Side-chain edits in a nanobody designed against a bacterial leucine-responsive regulatory protein

The target was the leucine-responsive regulatory protein of bacteria, with the sequence: MDSVDWQLLDALQQDSSQSNQSLAERFGLSPATCLRRVRRLREAGWIVREAAILDPERVGALLTAVIEVSLDRQDAGALDAFETRVVAEQAVQQCYRVSPGPDFVLIATVRDMPGYQALAQRLFTTDANVRNVKAFFSVKRAKFDPRVPLPSPSEPSAAASSSRS

The starting binder was a nanobody of 114 residues: QVQLVESGGGLVQAEGSLRLSCLVSGDTSNSNFIGWYRQAPGKQREFVARIDVFGFTGYADSVRGRFTISKDNSKKTLYLQMGSLQPEDTAVYYCRLSGEDTYWGQGTQVTVSS

Co-folded model of the target and the binder:
Amino acid sequence: MDSVDWQLLDALQQDSSQSNQSLAERFGLSPATCLRRVRRLREAGWIVREAAILDPERVGALLTAVIEVSLDRQDAGALDAFETRVVAEQAVQQCYRVSPGPDFVLIATVRDMPGYQALAQRLFTTDANVRNVKAFFSVKRAKFDPRVPLPSPSEPSAAASSSRS
Amino acid sequence: QVQLVESGGGLVQAEGSLRLSCLVSGDTSNSNFIGWYRQAPGKQREFVARIDVFGFTGYADSVRGRFTISKDNSKKTLYLQMGSLQPEDTAVYYCRLSGEDTYWGQGTQVTVSS
Repeated sequence: MDSVDWQLLDALQQDSSQSNQSLAERFGLSPATCLRRVRRLREAGWIVREAAILDPERVGALLTAVIEVSLDRQDAGALDAFETRVVAEQAVQQCYRVSPGPDFVLIATVRDMPGYQALAQRLFTTDANVRNVKAFFSVKRAKFDPRVPLPSPSEPSAAASSSRS
Repeated sequence: QVQLVESGGGLVQAEGSLRLSCLVSGDTSNSNFIGWYRQAPGKQREFVARIDVFGFTGYADSVRGRFTISKDNSKKTLYLQMGSLQPEDTAVYYCRLSGEDTYWGQGTQVTVSS
């Protein structure tokens, strides 16, 4: 990984529909060099997958829930079992193990409140290990951005440190 | 501060019916589930049924179709209607309220004779 590879990753996570020619011109690369570098980044697993981000308002009225879940048993096997069930649900967009506080935070999107209630019944009410559920419903999605912070070309020492809290 | 008192247990013949009650007192504003668990001799306590804050129910597979959980908010009482009882249903049945805190009742004995 060099500074050009980081710049290519940053450009791709902002908009991956750019042509190879456009990327090459932007970063002062030959088209052949740009293509090889991007291919290497994909093959090495730096880019997990590429997907379109849809406008949920154009899709229709949707209901997004931020859900805190606490379990009775919190051993590794119990956490794994709950996580496996939750990640299988298509309505669940994100699932985080967290600490302190609850055991999991989920982001789920459903059509309406009956849709949420059905999801909650399947995931939580029928799971004997679920002790508590707190759901917060989004009234406005002020920001959604899947980009991750990347090292700057002028800050090579920042690549060696974790910025996660 | 929350108290749960079970009643309605007893001895019943196989294929018989029984209704358990759980009287709830105290502040339940922090709770999410109210339900029933049971513990047979020599076994760990197991989930039977519960109701969530929306009134939807969940059942253990072993009792689905035979047991019905319900509540009467005006009487602050949780019920378990048990039908088609089998000797394997013999246990101490406990009422549980769960949320930020967890509360248990003292239990009521149900014995199903063959």

Residues are numbered sequentially along each chain, not by an antibody convention. All structures and outcomes were computed, and none was tested by experiment.

The site on the target ran from helical residues (Tyr116, Gln117, Gln121 and Phe124 to Thr126) through a loop (Asp127, Ala128 and Val130) into a strand (Arg131 to Lys134), and also took in Asp72 on a separate loop. Of the nanobody's binding loops, CDR2 faced the helical region and the loop after it, CDR1 lay against the strand and the residues leading into it, and CDR3 met the strand and Asp72.

Trial 1. The paired edit R50K+S98D was classified as reducing predicted affinity. In CDR2, Arg50 had hydrogen-bonded to the target backbone at Phe124, Thr125, Asp127 and Val130, and lysine kept these bonds except the one to Thr125. In CDR3, Asp98 touched the target's Arg131 but lacked the bond that serine had made to its backbone, and the binder's Glu100 also lost a bond to Arg131. New contacts with the target's Asn132 evidently did not compensate, though neither edit could be blamed alone.

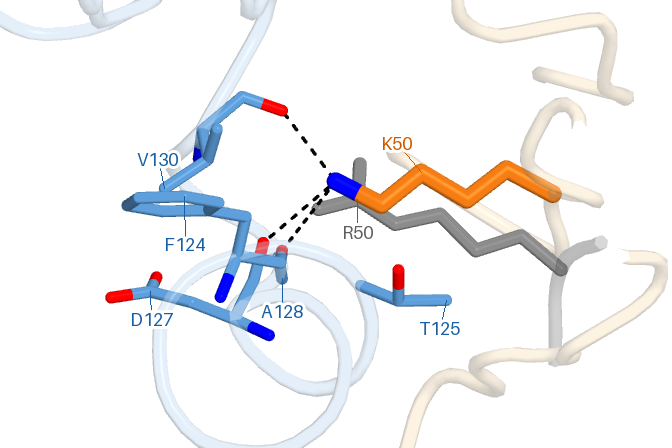
R50K is shown with the old side chain in gray, the new one in orange, and target residues Phe124, Thr125, Asp127, Ala128 and Val130 in blue. In every panel, a dashed line is a polar contact in that particular model; the discussion ignores those that don't recur across predictions.

Trial 2. After F56G, the modelled interface was plausibly more stable, and this variant became the best design so far. Phe56 in CDR2 had rested against the target's Gln117 and Gln121, whereas glycine only grazed Gln121 and Thr125. The binder's Asn32 also lost contact with the target's Asn132. These losses did not explain the improvement, but they suggested that the ring was dispensable.

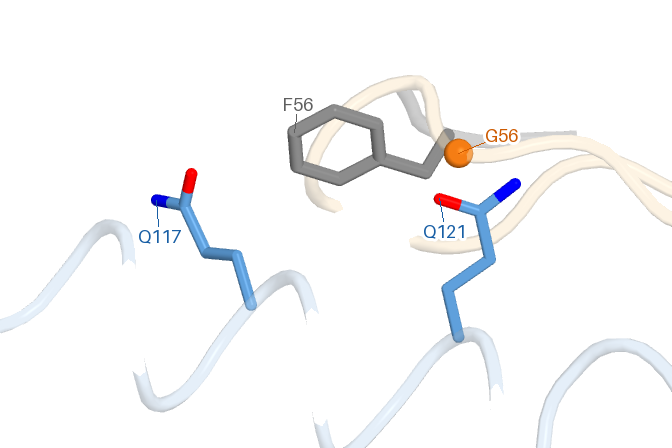
F56G is shown beside the target's Gln117 and Gln121.

Trial 3. With F33D+G99A included, the binder was predicted to fall far short of the best design so far. Phe33 in CDR1 had nestled among the target's Phe124, Thr125, Val130, Arg131 and Val133, while the backbone of Gly99 in CDR3 had bonded to Arg131. The variant could not be placed reliably on the target. A charge would be expected to suit the largely nonpolar surroundings of Phe33 poorly, but the alanine may also have contributed.

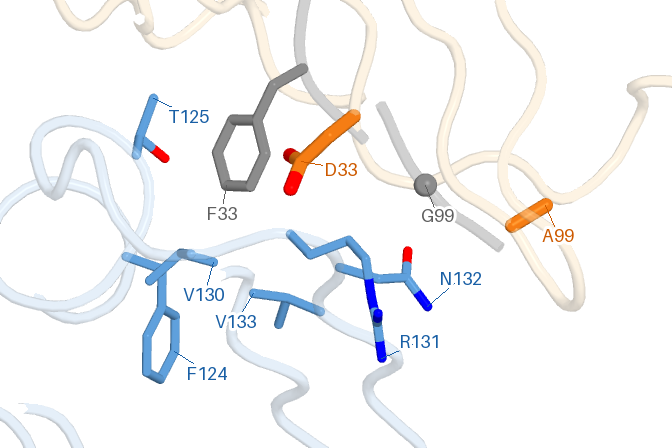
F33D+G99A is shown with the target's Phe124, Thr125 and Val130 to Val133.

Trial 4. The F33S+T102W variant lost a great deal of predicted affinity. Serine made no persistent contact where the phenylalanine ring had been. In CDR3, Trp102 leaned on the target's Arg131, which threonine had only brushed, but the binder's Ser98 and Gly99 lost their bonds to that residue, and Asn32 no longer nestled against the target's Val133. Either the vacated space or the added bulk could have disturbed the fit.

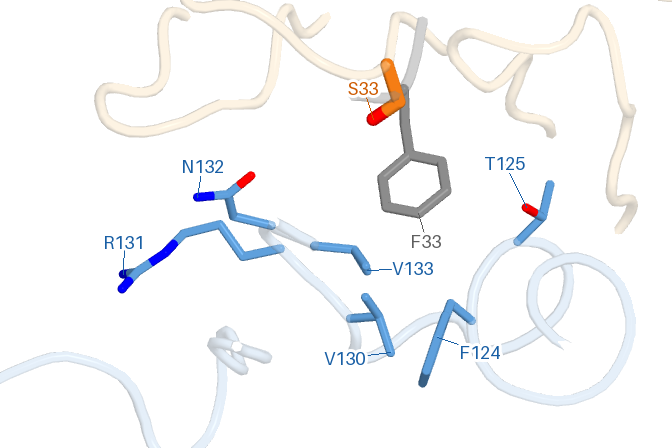
F33S is shown with the target's Phe124, Thr125 and Val130 to Val133.

Trial 5. The computed classification of G58R was strongly affinity-reducing. Gly58 in CDR2 had scarcely reached the target's Thr125 and Thr126, while arginine contacted both and bonded to the Thr126 backbone. The binder's Arg50, meanwhile, exchanged its side-on contact with Thr125 for one with the target's Ala128. The new contacts did not account for the loss, although a long, charged side chain may have been hard to accommodate so near Arg50.

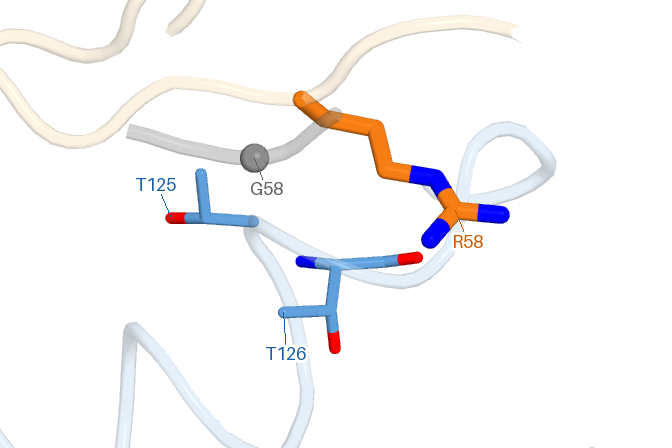
G58R is shown beside the target's Thr125 and Thr126.

Trial 6. The predicted interface after G99L was much less stable. The backbone bond from binder position 99 to the target's Arg131 disappeared, and leucine made only glancing contact with Asn132. Further away, the binder's Arg50 traded its bond to the target's Thr125 backbone for one to Ala128, and Phe54 reached the target's Met113. Glycine probably allowed a close approach or a loop shape that leucine could not match.

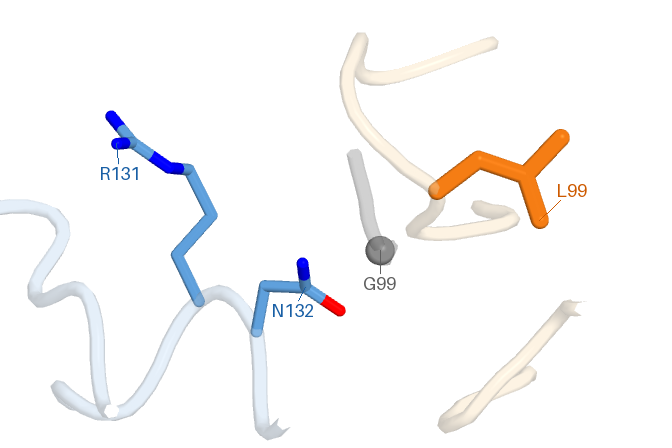
G99L is shown beside the target's Arg131 and Asn132.

Trial 7. A binder carrying F33M was expected to underperform the best design so far. Methionine retained contact with the target's Phe124 and Val133 but not with Thr125, Val130 or Arg131. The backbone bond from the binder's Gly99 moved from Arg131 to Asn132, and Asn32 lost its close fit against Val133. A flexible nonpolar chain apparently replaced only part of the broad, flat ring.

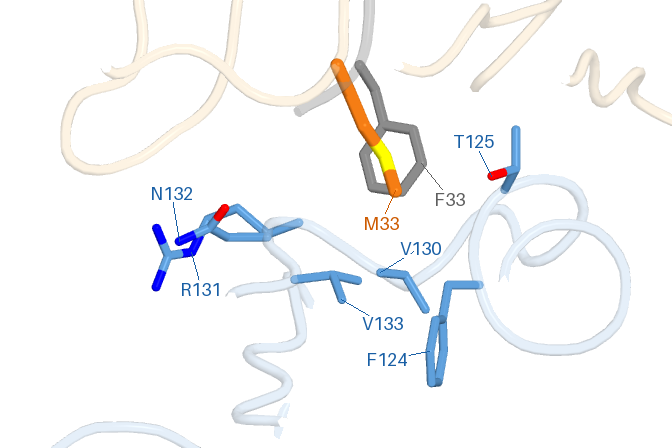
F33M is shown with the target's Phe124, Thr125 and Val130 to Val133.

Trial 8. The G58A+T102V variant gained predicted affinity and became the best design so far. Ala58 settled against the target's Thr125 and Thr126, and Val102 against Arg131, where glycine and threonine had made only slight contact. Each edit supplied a methyl group, added to glycine or replacing threonine's hydroxyl, which plausibly tightened the fit without crowding. Their separate contributions were not resolved.

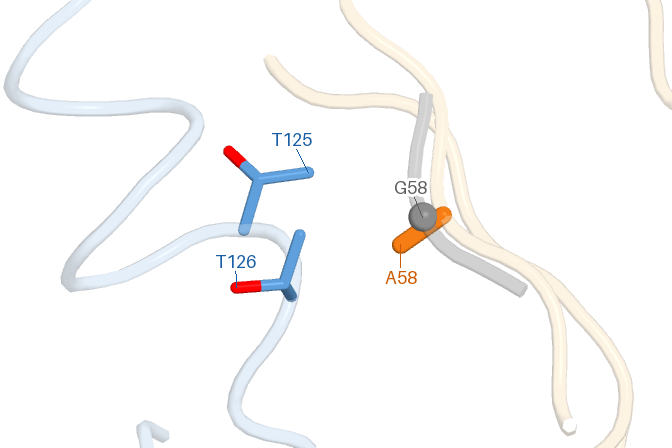
G58A is shown beside the target's Thr125 and Thr126.

Trial 9. R96M was classed as sharply lowering predicted affinity. Arg96 in CDR3 had formed a salt bridge with the target's Asp72, whereas the uncharged methionine found no lasting partner. No other contact was seen to change, which pointed to the charge pair as an important part of the interface.

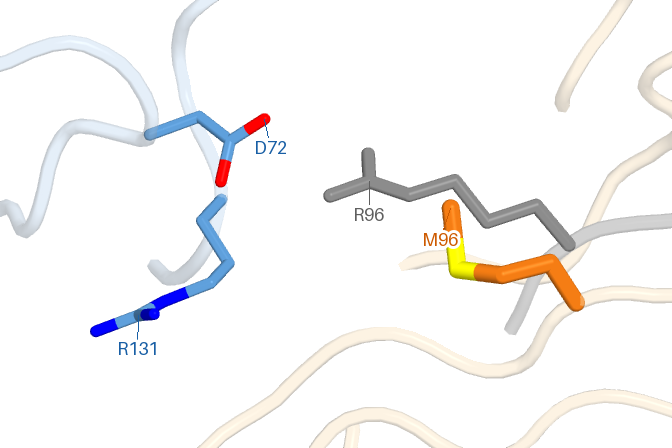
R96M is shown with the target's Asp72 and Arg131.

Trial 10. The computed interface was plausibly more stable after N32S, which was carried forward in the best design so far. Asn32 in CDR1 had touched the target's Val133 and bonded to its backbone. Serine kept that bond and, in place of the other contact, lay against Asn132 and hydrogen-bonded to it. The shorter polar side chain seemed better matched to this part of the strand.

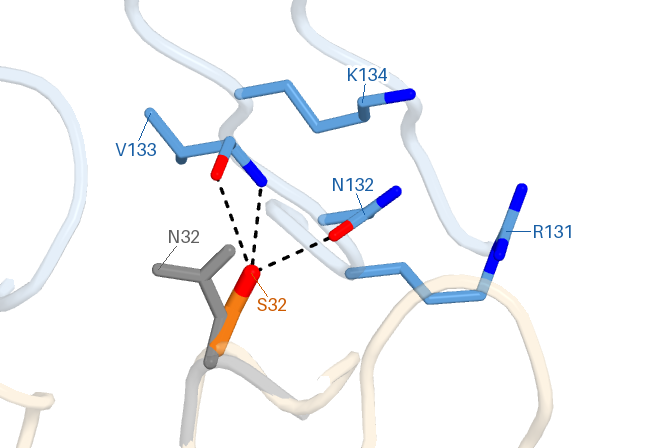
N32S is shown beside the target's Arg131, Asn132, Val133 and Lys134.

Trial 11. With N30Q in place, the binder was predicted to track the best design so far closely, and the edit was not retained. Asparagine and glutamine alike only skimmed the target's Asn132. This CDR1 position lay at the rim of the interface, where a slightly longer amide apparently made little difference.

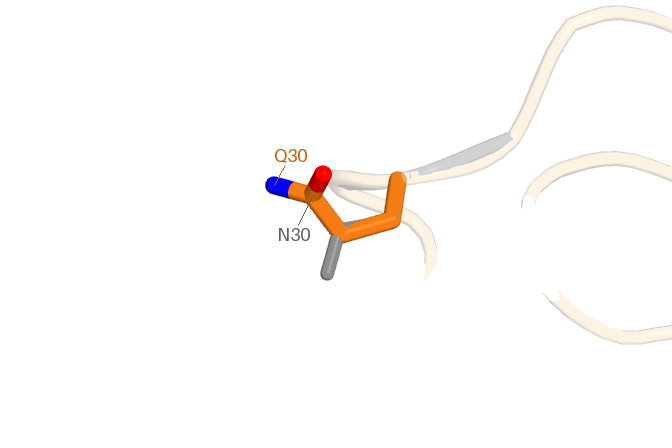
N30Q is shown with no target residue near enough to be drawn.

Trial 12. The F33L variant suffered a large loss of predicted affinity. Of the target residues around the phenylalanine ring, leucine reached only Val130. The binder's Arg50 also lost its bond to the Phe124 backbone and its contact with Ala128, and Ser32 no longer lay closely against Asn132. As with methionine, nonpolar character alone seemed insufficient without the size and shape of the ring.

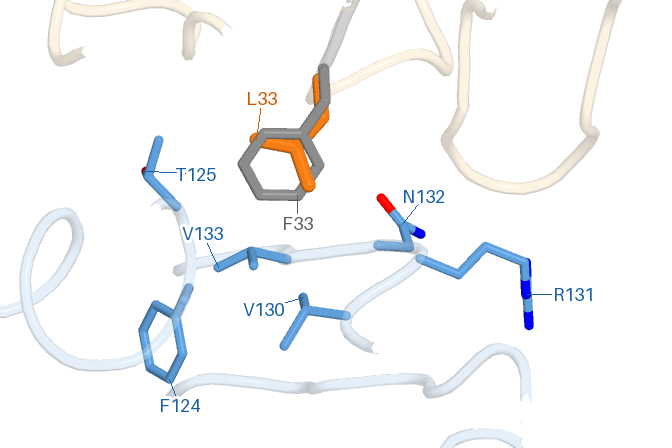
F33L is shown with the target's Phe124, Thr125 and Val130 to Val133.

Trial 13. F54L was classified as neutral for predicted affinity and was not carried forward. Like phenylalanine, leucine at this CDR2 position rested on the target's Tyr116 and Gln117, and its backbone added a bond to Gln117. This helical surface evidently accepted either an aromatic or an aliphatic side chain.

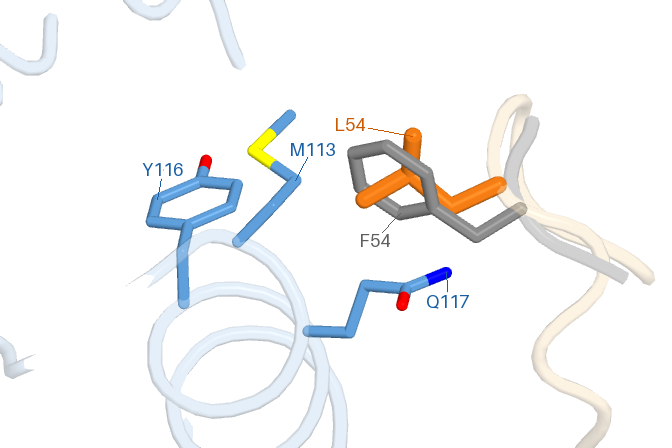
F54L is shown with the target's Met113, Tyr116 and Gln117.

Trial 14. After G56Y, the modelled interface was plausibly as stable as before, so glycine was kept. Tyrosine restored the contacts with the target's Gln117 and Gln121 that phenylalanine had once made, but the binder's Thr57 lost its backbone bond to Gln121. Gain and loss may have cancelled. Since a ring was tolerated here, the earlier benefit of F56G could not simply be put down to removing bulk.

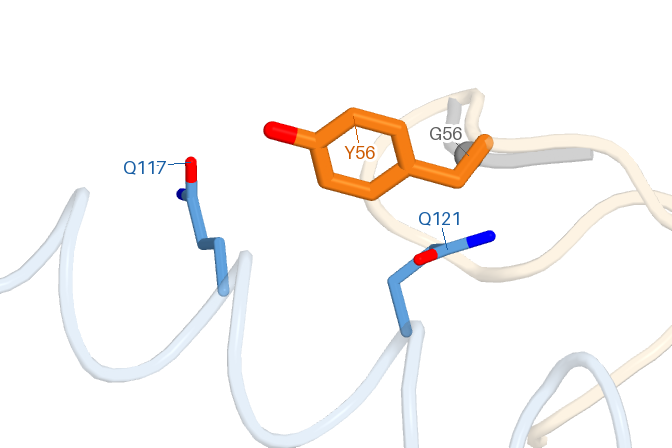
G56Y is shown beside the target's Gln117 and Gln121.

Trial 15. As long as it included R50F+D52Y, the binder was expected to perform far below the best design so far. Arg50 had bonded to the target backbone from the helix into the loop, and Asp52, also in CDR2, had hydrogen-bonded to Thr125. No dependable binding arrangement emerged for the variant. Bulky rings were probably poor substitutes for these polar groups, although neither edit was tried alone.

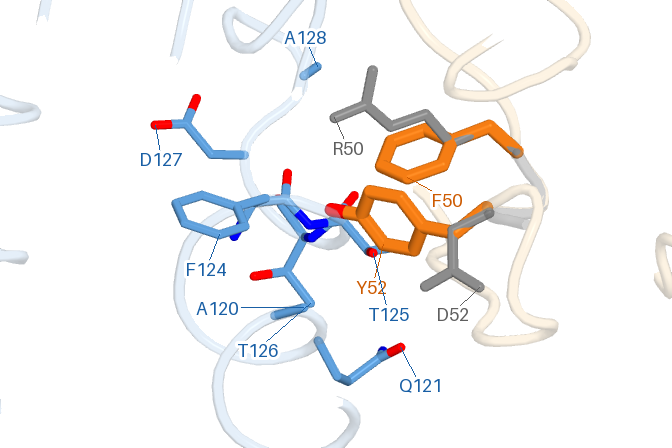
R50F+D52Y is shown laid onto the earlier design's pose, with the target's Ala120, Gln121 and Phe124 to Ala128.

Trial 16. The R50G+S98R variant lost heavily in predicted affinity, and its position on the target was again uncertain. Glycine had no side chain to make the backbone bonds of Arg50. The other edit replaced Ser98, which had fitted against the target's Arg131 and bonded to its backbone, with a long residue carrying the same charge as Arg131. Either change could have been responsible.

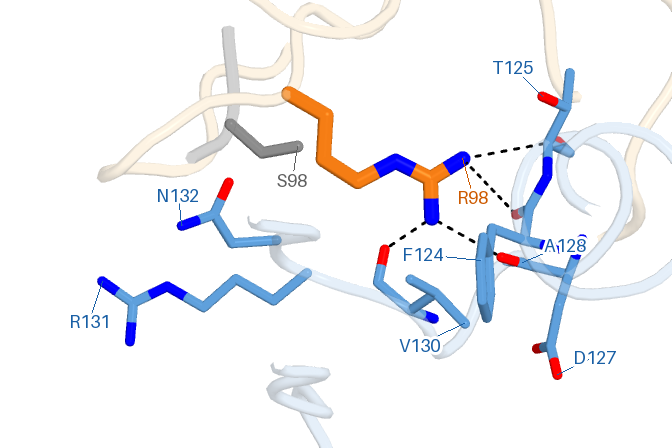
S98R is shown with the target's Phe124, Thr125, Asp127, Ala128 and Val130 to Asn132.

Trial 17. The predicted classification of G99T was affinity-reducing. Threonine only brushed the target's Arg131 and Asn132, and glycine's backbone bond to Arg131 was lost. The penalty was smaller than with leucine, but the loss of the same bond supported the inference that this position had little room for a side chain.

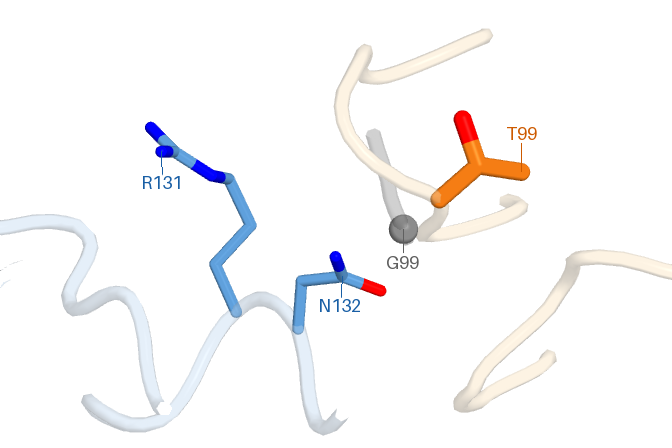
G99T is shown beside the target's Arg131 and Asn132.

The best design overall carried N32S+F56G+G58A+T102V. It was predicted to bind far better than the starting nanobody, with a confidently modelled interface, and had the sequence: QVQLVESGGGLVQAEGSLRLSCLVSGDTSNSSFIGWYRQAPGKQREFVARIDVFGGTAYADSVRGRFTISKDNSKKTLYLQMGSLQPEDTAVYYCRLSGEDVYWGQGTQVTVSS

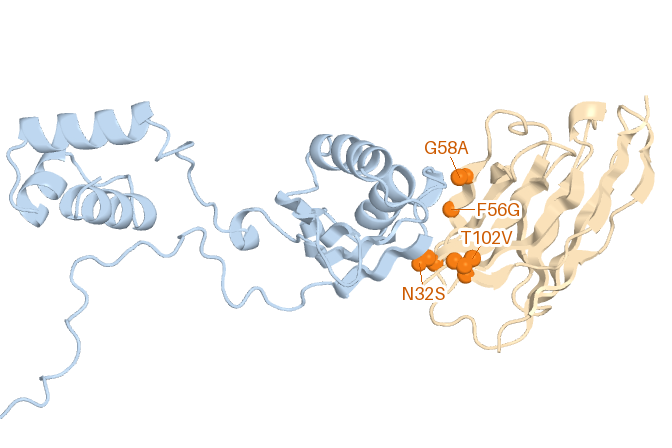
The final complex is shown with the target in pale blue, the binder in pale orange, and the side chains that differ from the start as orange spheres.

The predictions favored an interface carried by Phe33, Arg96 and Gly99 of the binder. Position 33 called for an aromatic ring against the target's Phe124, Thr125, Val130, Arg131 and Val133, position 96 for a positive charge opposite Asp72, and position 99 for glycine, with its backbone bonded to Arg131. They also favored keeping the hydrogen bonds of the binder's Arg50, Asp52 and Ser98, though these residues were changed only in paired edits. The binder's Phe47 against Ala128 and Glu100 opposite Lys134 were present in the final design but were never varied.

Around this core, the predictions favored small side chains on the binder: serine at 32 to bond with the strand and, as a pair, alanine at 58 and valine at 102. Position 30 accepted either amide, position 54 leucine or phenylalanine, and position 56 glycine or tyrosine. The changes they advised against were a smaller or nonaromatic residue at 33, loss of the charge at 96, a side chain at 99, and arginine at 58, despite the extra contacts it made.